# Fitting a minibinder to the acidic loops and hydrophobic patches of XisI

A loop tryptophan set among acidic residues is the most distinctive feature of this site on the bacterial protein XisI. All structures and outcomes here were computed, and none was checked by experiment.

Target sequence: MDKRTKYRTLIKRILSDYAKLLSQAPYSKLDTEVISDEQSDNYMLIRVGWTEQGHARKPTLYVRIRNDKFWIEEDWTEDGIATDLLEAGVPNEDIVLAFHPPEMRQYTEFAVA

Starting 89-residue minibinder: MLSKEEVLRRLEEAAREVAKDDPVAARRFVEFARRRLRDIPEGDFRRFSEILEALGPGVNPHHLFHLARDHFRLVEYRMRKAEEAAGRR

This is the structural model for those sequences.
């Protein structure tokens, strides 16, 4: 299996696992949705709905695949999705914490771009 | 080289700014940072101290918060992997 197919399969599995976990939460007023588009390599987990705090519509996870790397655009998970990727064998140089401004990425242990 | 106490104070200051938007996340981060600073390997701590010195006191506190959280998550991951390797022989 080539790297690109492997990474697509991996991110879809990770998002599906998170969606299953979050959908089992009792008393949730939010719909949990996974959006996967292999043509653009955009992968999202989003919580949507109205709560007493307002309209929830921001991604919990948003990951792109660019140049055979994971670009993590949004990550509100407790342990960080980068750790799940490392556990699955993805090397540090294939992960970009894109939610950091570009000038801050040099201070991560991950790729700048 | 910053001490652990100085590092923690700096992180607590950043967390106070984050708490204006997300008090639960800020409190959880401070608790997490305290635990990790107690058992952080010397090399990981030195590296983070050097990063804080390079960033200076004027860095956006939200950026510092997220960077610190990423660093400590990775430290925890490496400590777990090292324990697994030591138990596997």
């Amino acid at each position: 299996m080539d790297k690109r197919t492997k990474y697509r399969t991996l991110i879809k599995r990770i998002l599906s696992d998170y969606a299953k976990l979050l959908s089992q939460a009792p008393y949730s007023k939010l719909d949990t949705e996974v959006i996967s588009d292999e043509q653009s390599d955009n992968y999202m987990l989003i919580r949507v709905g109205w709560t007493e705090q307002g309209h929830a519509r921001k991604p919990t996870l948003y990951v792109r695949i660019r140049n055979d790397k994971f670009w993590i655009e949004e990550d509100w998970t407790e342990d960080g999705i980068a750790t799940d990727l490392l556990e699955a064998g993805v090397p540090n140089e294939d992960i970009v914490l894109a939610f950091h401004p570009p000038e801050m990425r040099q201070y991560t242990e991950f790729a700048v771009a | 080289m910053l001490s652990k106490e100085e590092v923690l104070r700096r992180l607590e200051e950043a967390a106070r700014e984050v708490a204006k938007d997300d008090p639960v996340a800020a409190r959880r981060f401070v608790e997490f940072a305290r635990r990790r600073l107690r058992d952080i390997p010397e090399g990981d701590f030195r590296r983070f101290s050097e990063i804080l010195e390079a960033l200076g006191p004027g860095v956006n506190p939200h950026h510092l918060f997220h960077l610190a959280r990423d660093h400590f998550r990775l430290v925890e991951y490496r400590m777990r992997k090292a324990e697994e390797a030591a138990g596997r022989r």

Each design was made from the current lead, initially this starting sequence, and compared with it. Residues belong to the binder unless marked as the target's.

## Helices 1, 3 and 4 at the target surface

The first design combined Asp21→Glu in helix 1 with Ile51→Val in helix 3, and it scored above the start. Glu21 just reached target Trp76, whereas Asp21 had no stable partner, and Val51 still rested on target Tyr107. In helix 4, Arg69 gained contact with target Asp79, while Leu67 left target Tyr107. Neither substitution could be credited alone, and both were carried forward in the current lead.

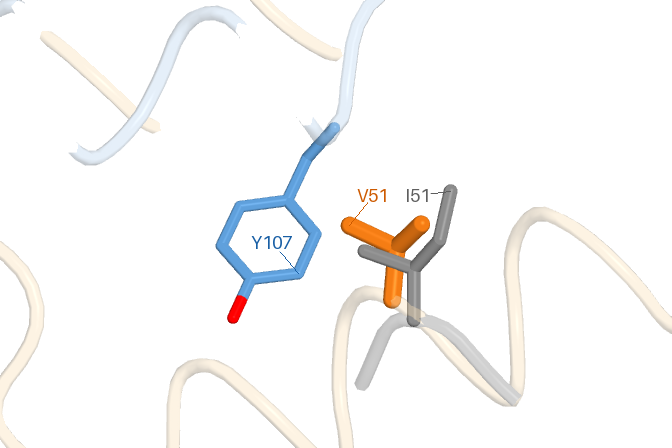
Ile51→Val beside target Tyr107, with the old side chain gray, the new one orange and the target residue blue. Each close-up shows one of several predicted models, with close polar atoms joined by dashes; the text goes by what most predictions agree on, which may be fewer bonds.

Leu67→Asp in helix 4 was computed to be strongly unfavorable. The leucine had lain against target Met104 and Thr108, and with aspartate the binder could not be placed reliably. Burying a carboxylate against a largely nonpolar patch probably cost too much.

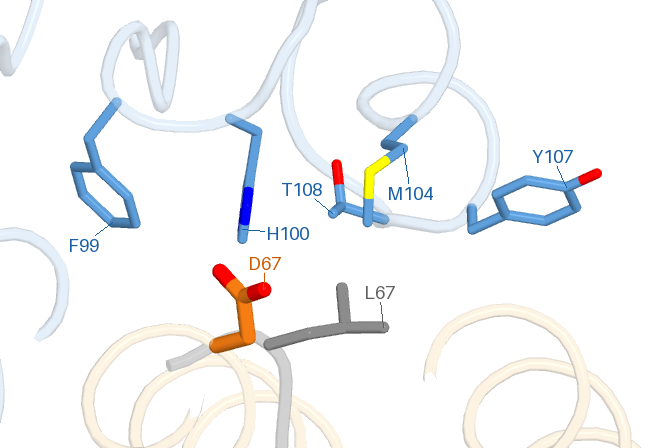
Leu67→Asp with target Phe99, His100, Met104, Tyr107 and Thr108.

Leu55→Tyr in helix 3, paired with Arg78→Tyr in helix 4, scored far below the current lead. Leu55 had covered target Met104 and Tyr107, and Arg78 had formed a salt bridge with target Glu109. No trustworthy complex emerged, so crowding at 55 and lost charge at 78 both remained possible causes.

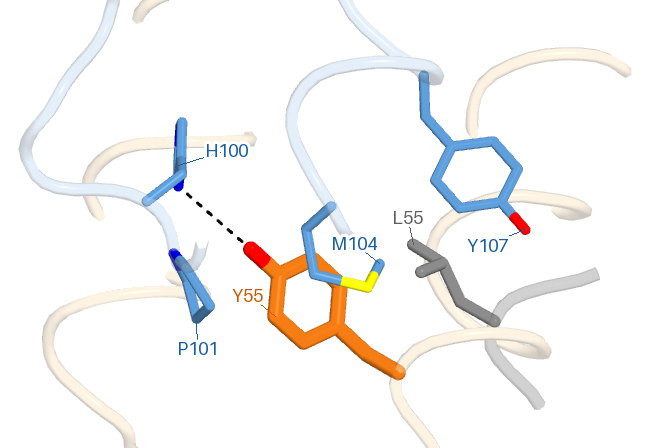
Leu55→Tyr with target His100, Pro101, Met104 and Tyr107.

## Around target Asp75 and Glu109

With Arg69→His and Leu74→Arg in helix 4, the binder was predicted to bind more weakly. Arg69 had made a salt bridge to target Asp75 and hydrogen bonds to the backbone of target Asp75 and Thr77, whereas histidine only grazed target Glu78. Arg74 kept the leucine's contacts with target Glu109 and Phe110 and added a hydrogen bond to target Thr83. The contacts suggested a loss at 69, though the pairing left that unproven.

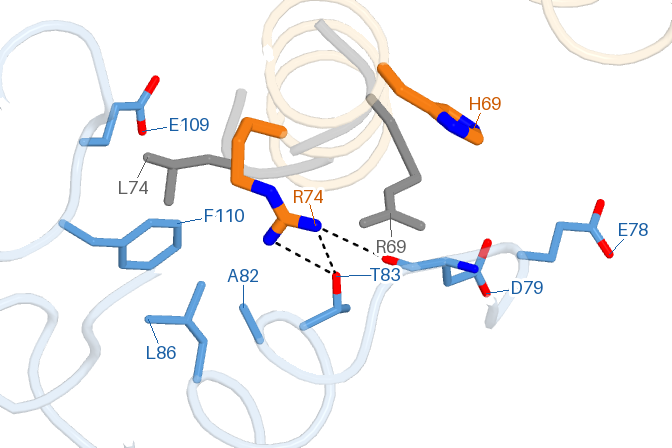
Leu74→Arg and Arg69→His with target Glu78, Asp79, Thr83, Glu109 and Phe110.

Arg47→Asn in helix 3 scored below the current lead. Arginine had leaned on target Glu109 and paired with its charge, while asparagine held no lasting contact. A short, neutral amide presumably lacked both the reach and the attraction.

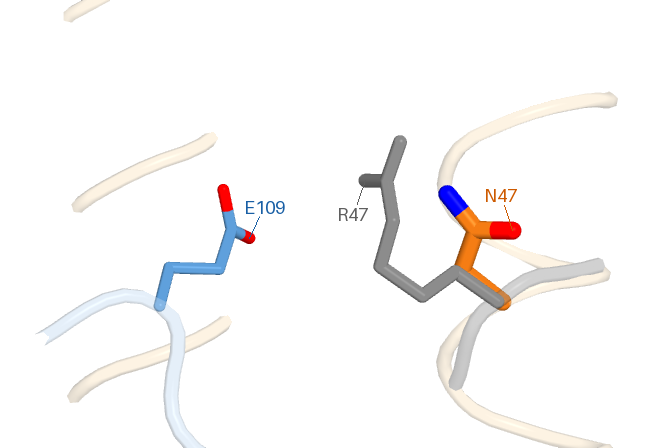
Arg47→Asn beside target Glu109.

Arg78→Val was predicted to bind far more weakly. It removed the other arginine paired with target Glu109, and the binder's placement became uncertain. Changing position 78 alone was thus enough for a large loss, suggesting that its long, positive side chain had also been missed in the earlier tyrosine design.

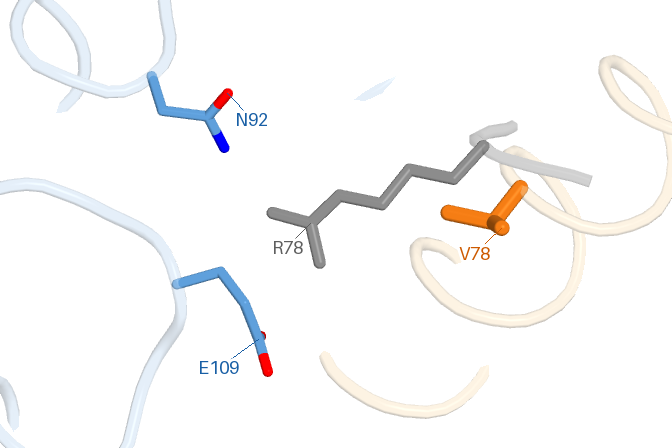
Arg78→Val with target Asn92 and Glu109.

## Helix 4 and the loop leading into it

Val59→Phe in the loop and Arg73→Lys in helix 4 were together computed to be unfavorable. Phenylalanine stayed on target Met104, and lysine kept the contact with target Asp79 while adding a salt bridge to it. His63 also gained a hydrogen bond to the backbone of target Phe99. These contacts did not explain the decline.

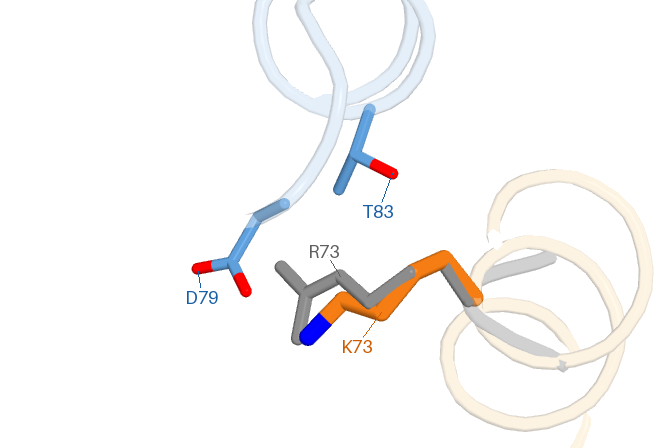
Arg73→Lys with target Asp79 and Thr83.

A design carrying Leu74→Gln and Arg80→Thr, both in helix 4, scored far below the current lead. Leu74 had sat against target Glu109 and Phe110, and Arg80 had paired with target Glu87. Losing nonpolar packing, a salt bridge or both could have been responsible, but there was no dependable model to inspect.

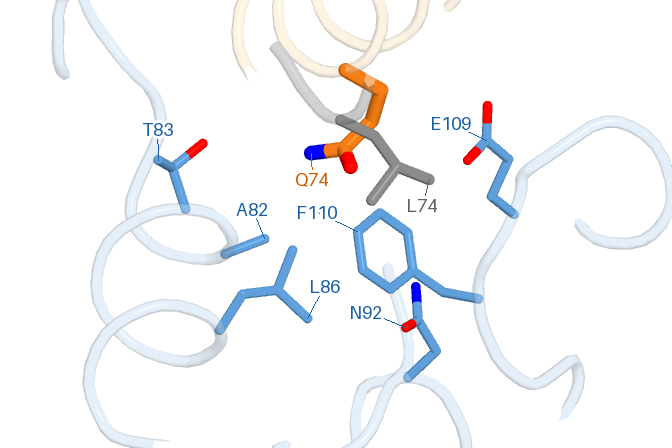
Leu74→Gln with target Ala82, Thr83, Leu86, Asn92, Glu109 and Phe110.

His63→Trp, early in helix 4, was predicted to weaken binding. Histidine had fitted against target His100, Pro101 and Met104. Tryptophan gave up target His100, and Val59 lost touch with target Met104, so the larger ring probably fitted this corner poorly.

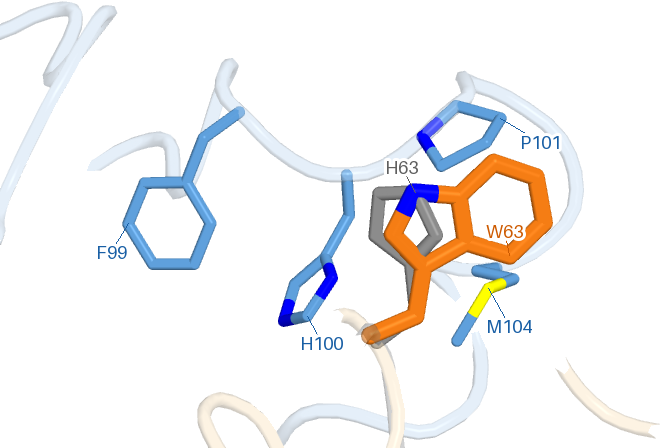
His63→Trp with target Phe99, His100, Pro101 and Met104.

Combining Arg47→Gly with Val59→Arg gave a design inferior by the score. Neither new residue held on to the target, which removed the salt bridge from 47 to target Glu109 and the packing of 59 on target Met104. Ala54 and Leu55 also came away from target Tyr107. New contacts from His62, His63 and His66 apparently did not compensate.

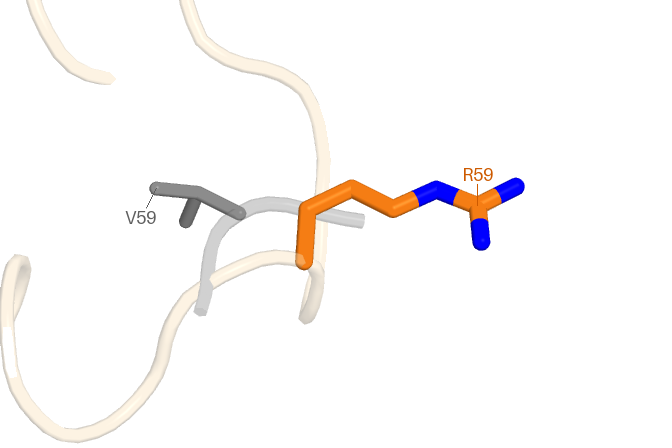
Val59→Arg, with the old binder laid onto the new pose and no target residue near enough to draw.

Asp70→Glu and Arg73→Val, both in helix 4, scored below the current lead. Glu70 kept target Leu97 and reached target Phe110, but stayed near the like charge of target Asp75. Val73 still touched target Asp79. Nearby, Arg69 lost its salt bridge to target Asp75 and its contact with target Gly80, so the cost may have been indirect.

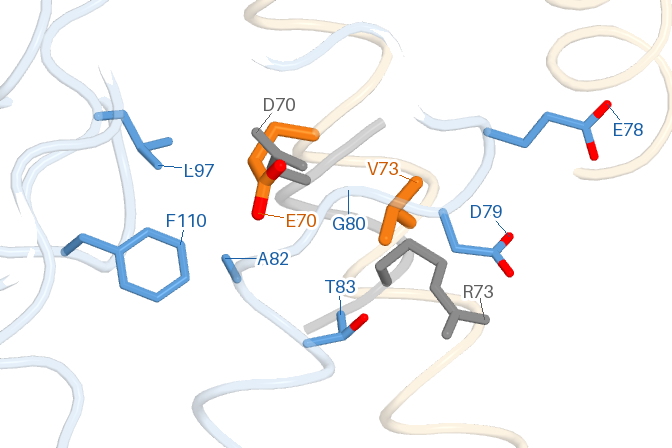
Asp70→Glu and Arg73→Val with target Glu78, Asp79, Gly80, Leu97 and Phe110.

Val59→Trp with Arg73→His was computed to be unfavorable. Position 59 still met target Met104 and position 73 still met target Asp79, so the contacts offered no explanation. As in the phenylalanine and lysine design, added bulk at 59 could not be separated from the loss of Arg73.

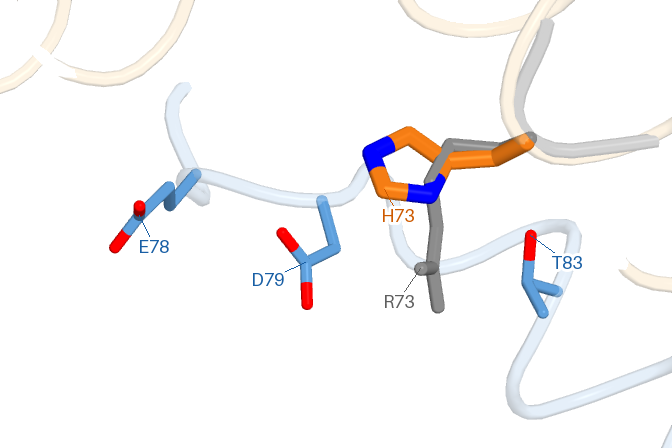
Arg73→His with target Glu78, Asp79 and Thr83.

## The target helix bearing Leu86 and Glu87

The design with Leu67→Val and Arg80→His was far inferior by the score. Its bound arrangement was too uncertain to interpret. Valine may have been too short to replace leucine against target Met104 and Thr108, and a mostly neutral histidine would be a poor substitute for arginine opposite target Glu87.

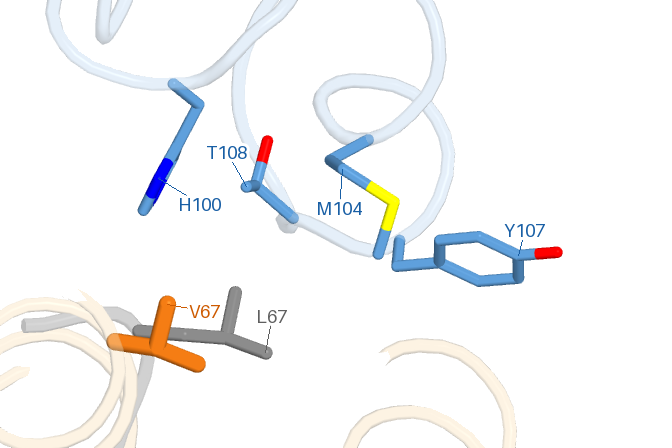
Leu67→Val with target His100, Met104, Tyr107 and Thr108.

Tyr77→Asn in helix 4 was predicted to bind more weakly. The tyrosine had stretched across target Leu86 and Glu87, while asparagine merely brushed the glutamate. The smaller side chain seemed unable to cover this part of the target helix.

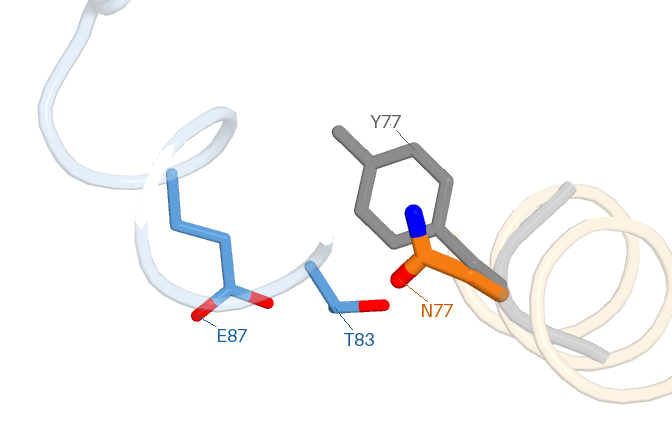
Tyr77→Asn with target Thr83 and Glu87, the old binder laid onto the new pose.

## The target's Trp76 loop and the helix after it

His66→Phe in helix 4 scored far above the current lead. Histidine had touched target Trp76 and Phe99. Phenylalanine kept only the tryptophan, but Val18, Glu21 and His62 now settled against that indole too. A nonpolar ring probably helped helices 1 and 4 close around it. This design became the current lead.

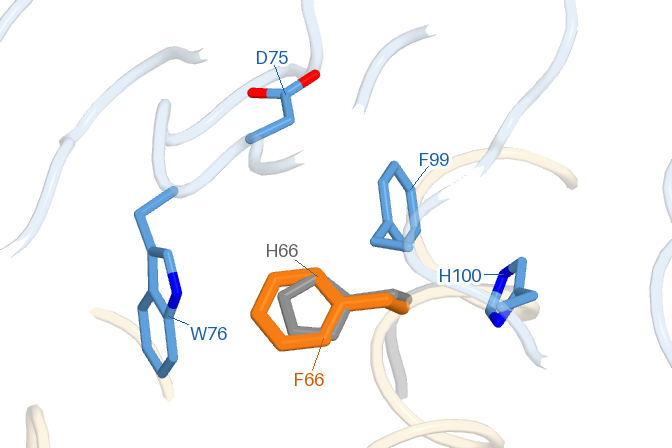
His66→Phe with target Asp75, Trp76, Phe99 and His100.

With Ala25→Leu in helix 2 and Tyr77→Arg in helix 4, the binder was predicted to bind more tightly. Alanine had made no consistent contact, whereas leucine reached target Trp76 and Glu78. Arg77 gave up the tyrosine's hydrogen bond to the backbone of target Leu86, but still covered that residue and target Glu87, adding a salt bridge to the latter. Asp22 also met target Trp76 and Arg73 paired with target Glu78, while Leu67 left target Thr108. Either substitution could have supplied the gain, and both were kept.

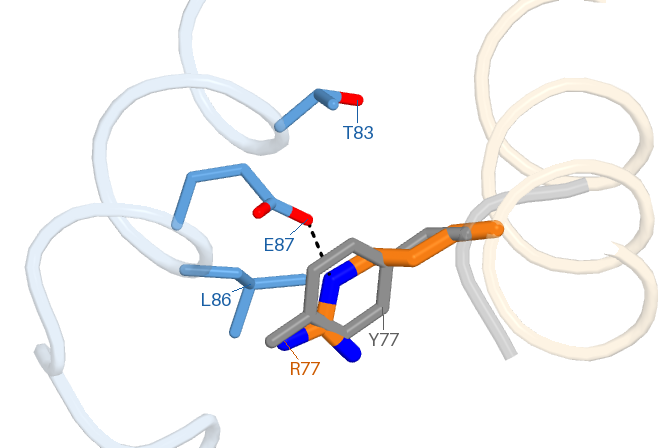
Tyr77→Arg with target Thr83, Leu86 and Glu87.

## The whole interface

That last design was the best overall and scored far above the start, carrying Asp21→Glu, Ala25→Leu, Ile51→Val, His66→Phe and Tyr77→Arg.

Final sequence: MLSKEEVLRRLEEAAREVAKEDPVLARRFVEFARRRLRDIPEGDFRRFSEVLEALGPGVNPHHLFFLARDHFRLVERRMRKAEEAAGRR

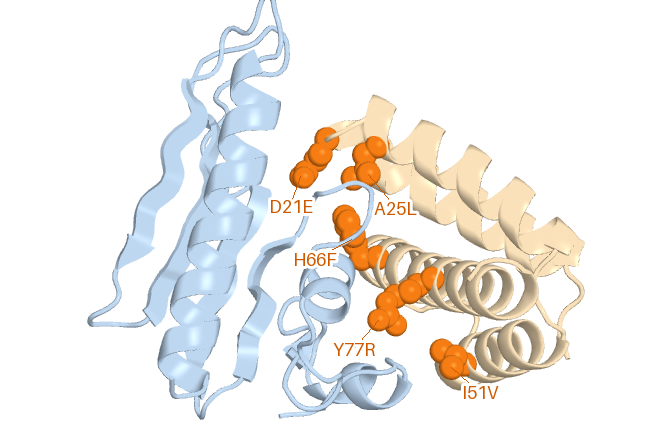
The final complex, with the target pale blue, the binder pale orange and side chains that differ from the start as orange spheres.

The predictions favored enclosing target Trp76 with a nonpolar aromatic ring at 66, supported by Val18, Glu21, Leu25 and His62. They also favored long, positive side chains facing the target's acids: arginines at 47 and 78 for target Glu109, at 69 and 73 for the target loop from Asp75 to Asp79, and at 77 and 80 for target Glu87. Among these arginines, only those at 47 and 78 were tested in isolation.

On the nonpolar surfaces, the higher-scoring designs kept Leu55, Val59 and His63 around target Met104, and Leu74 against target Phe110. They also kept Leu67, although it had no steady target contact in the final model. The single substitutions argued against an acid at 67, a bulky ring at 63, and short, neutral side chains at 47, 77 or 78.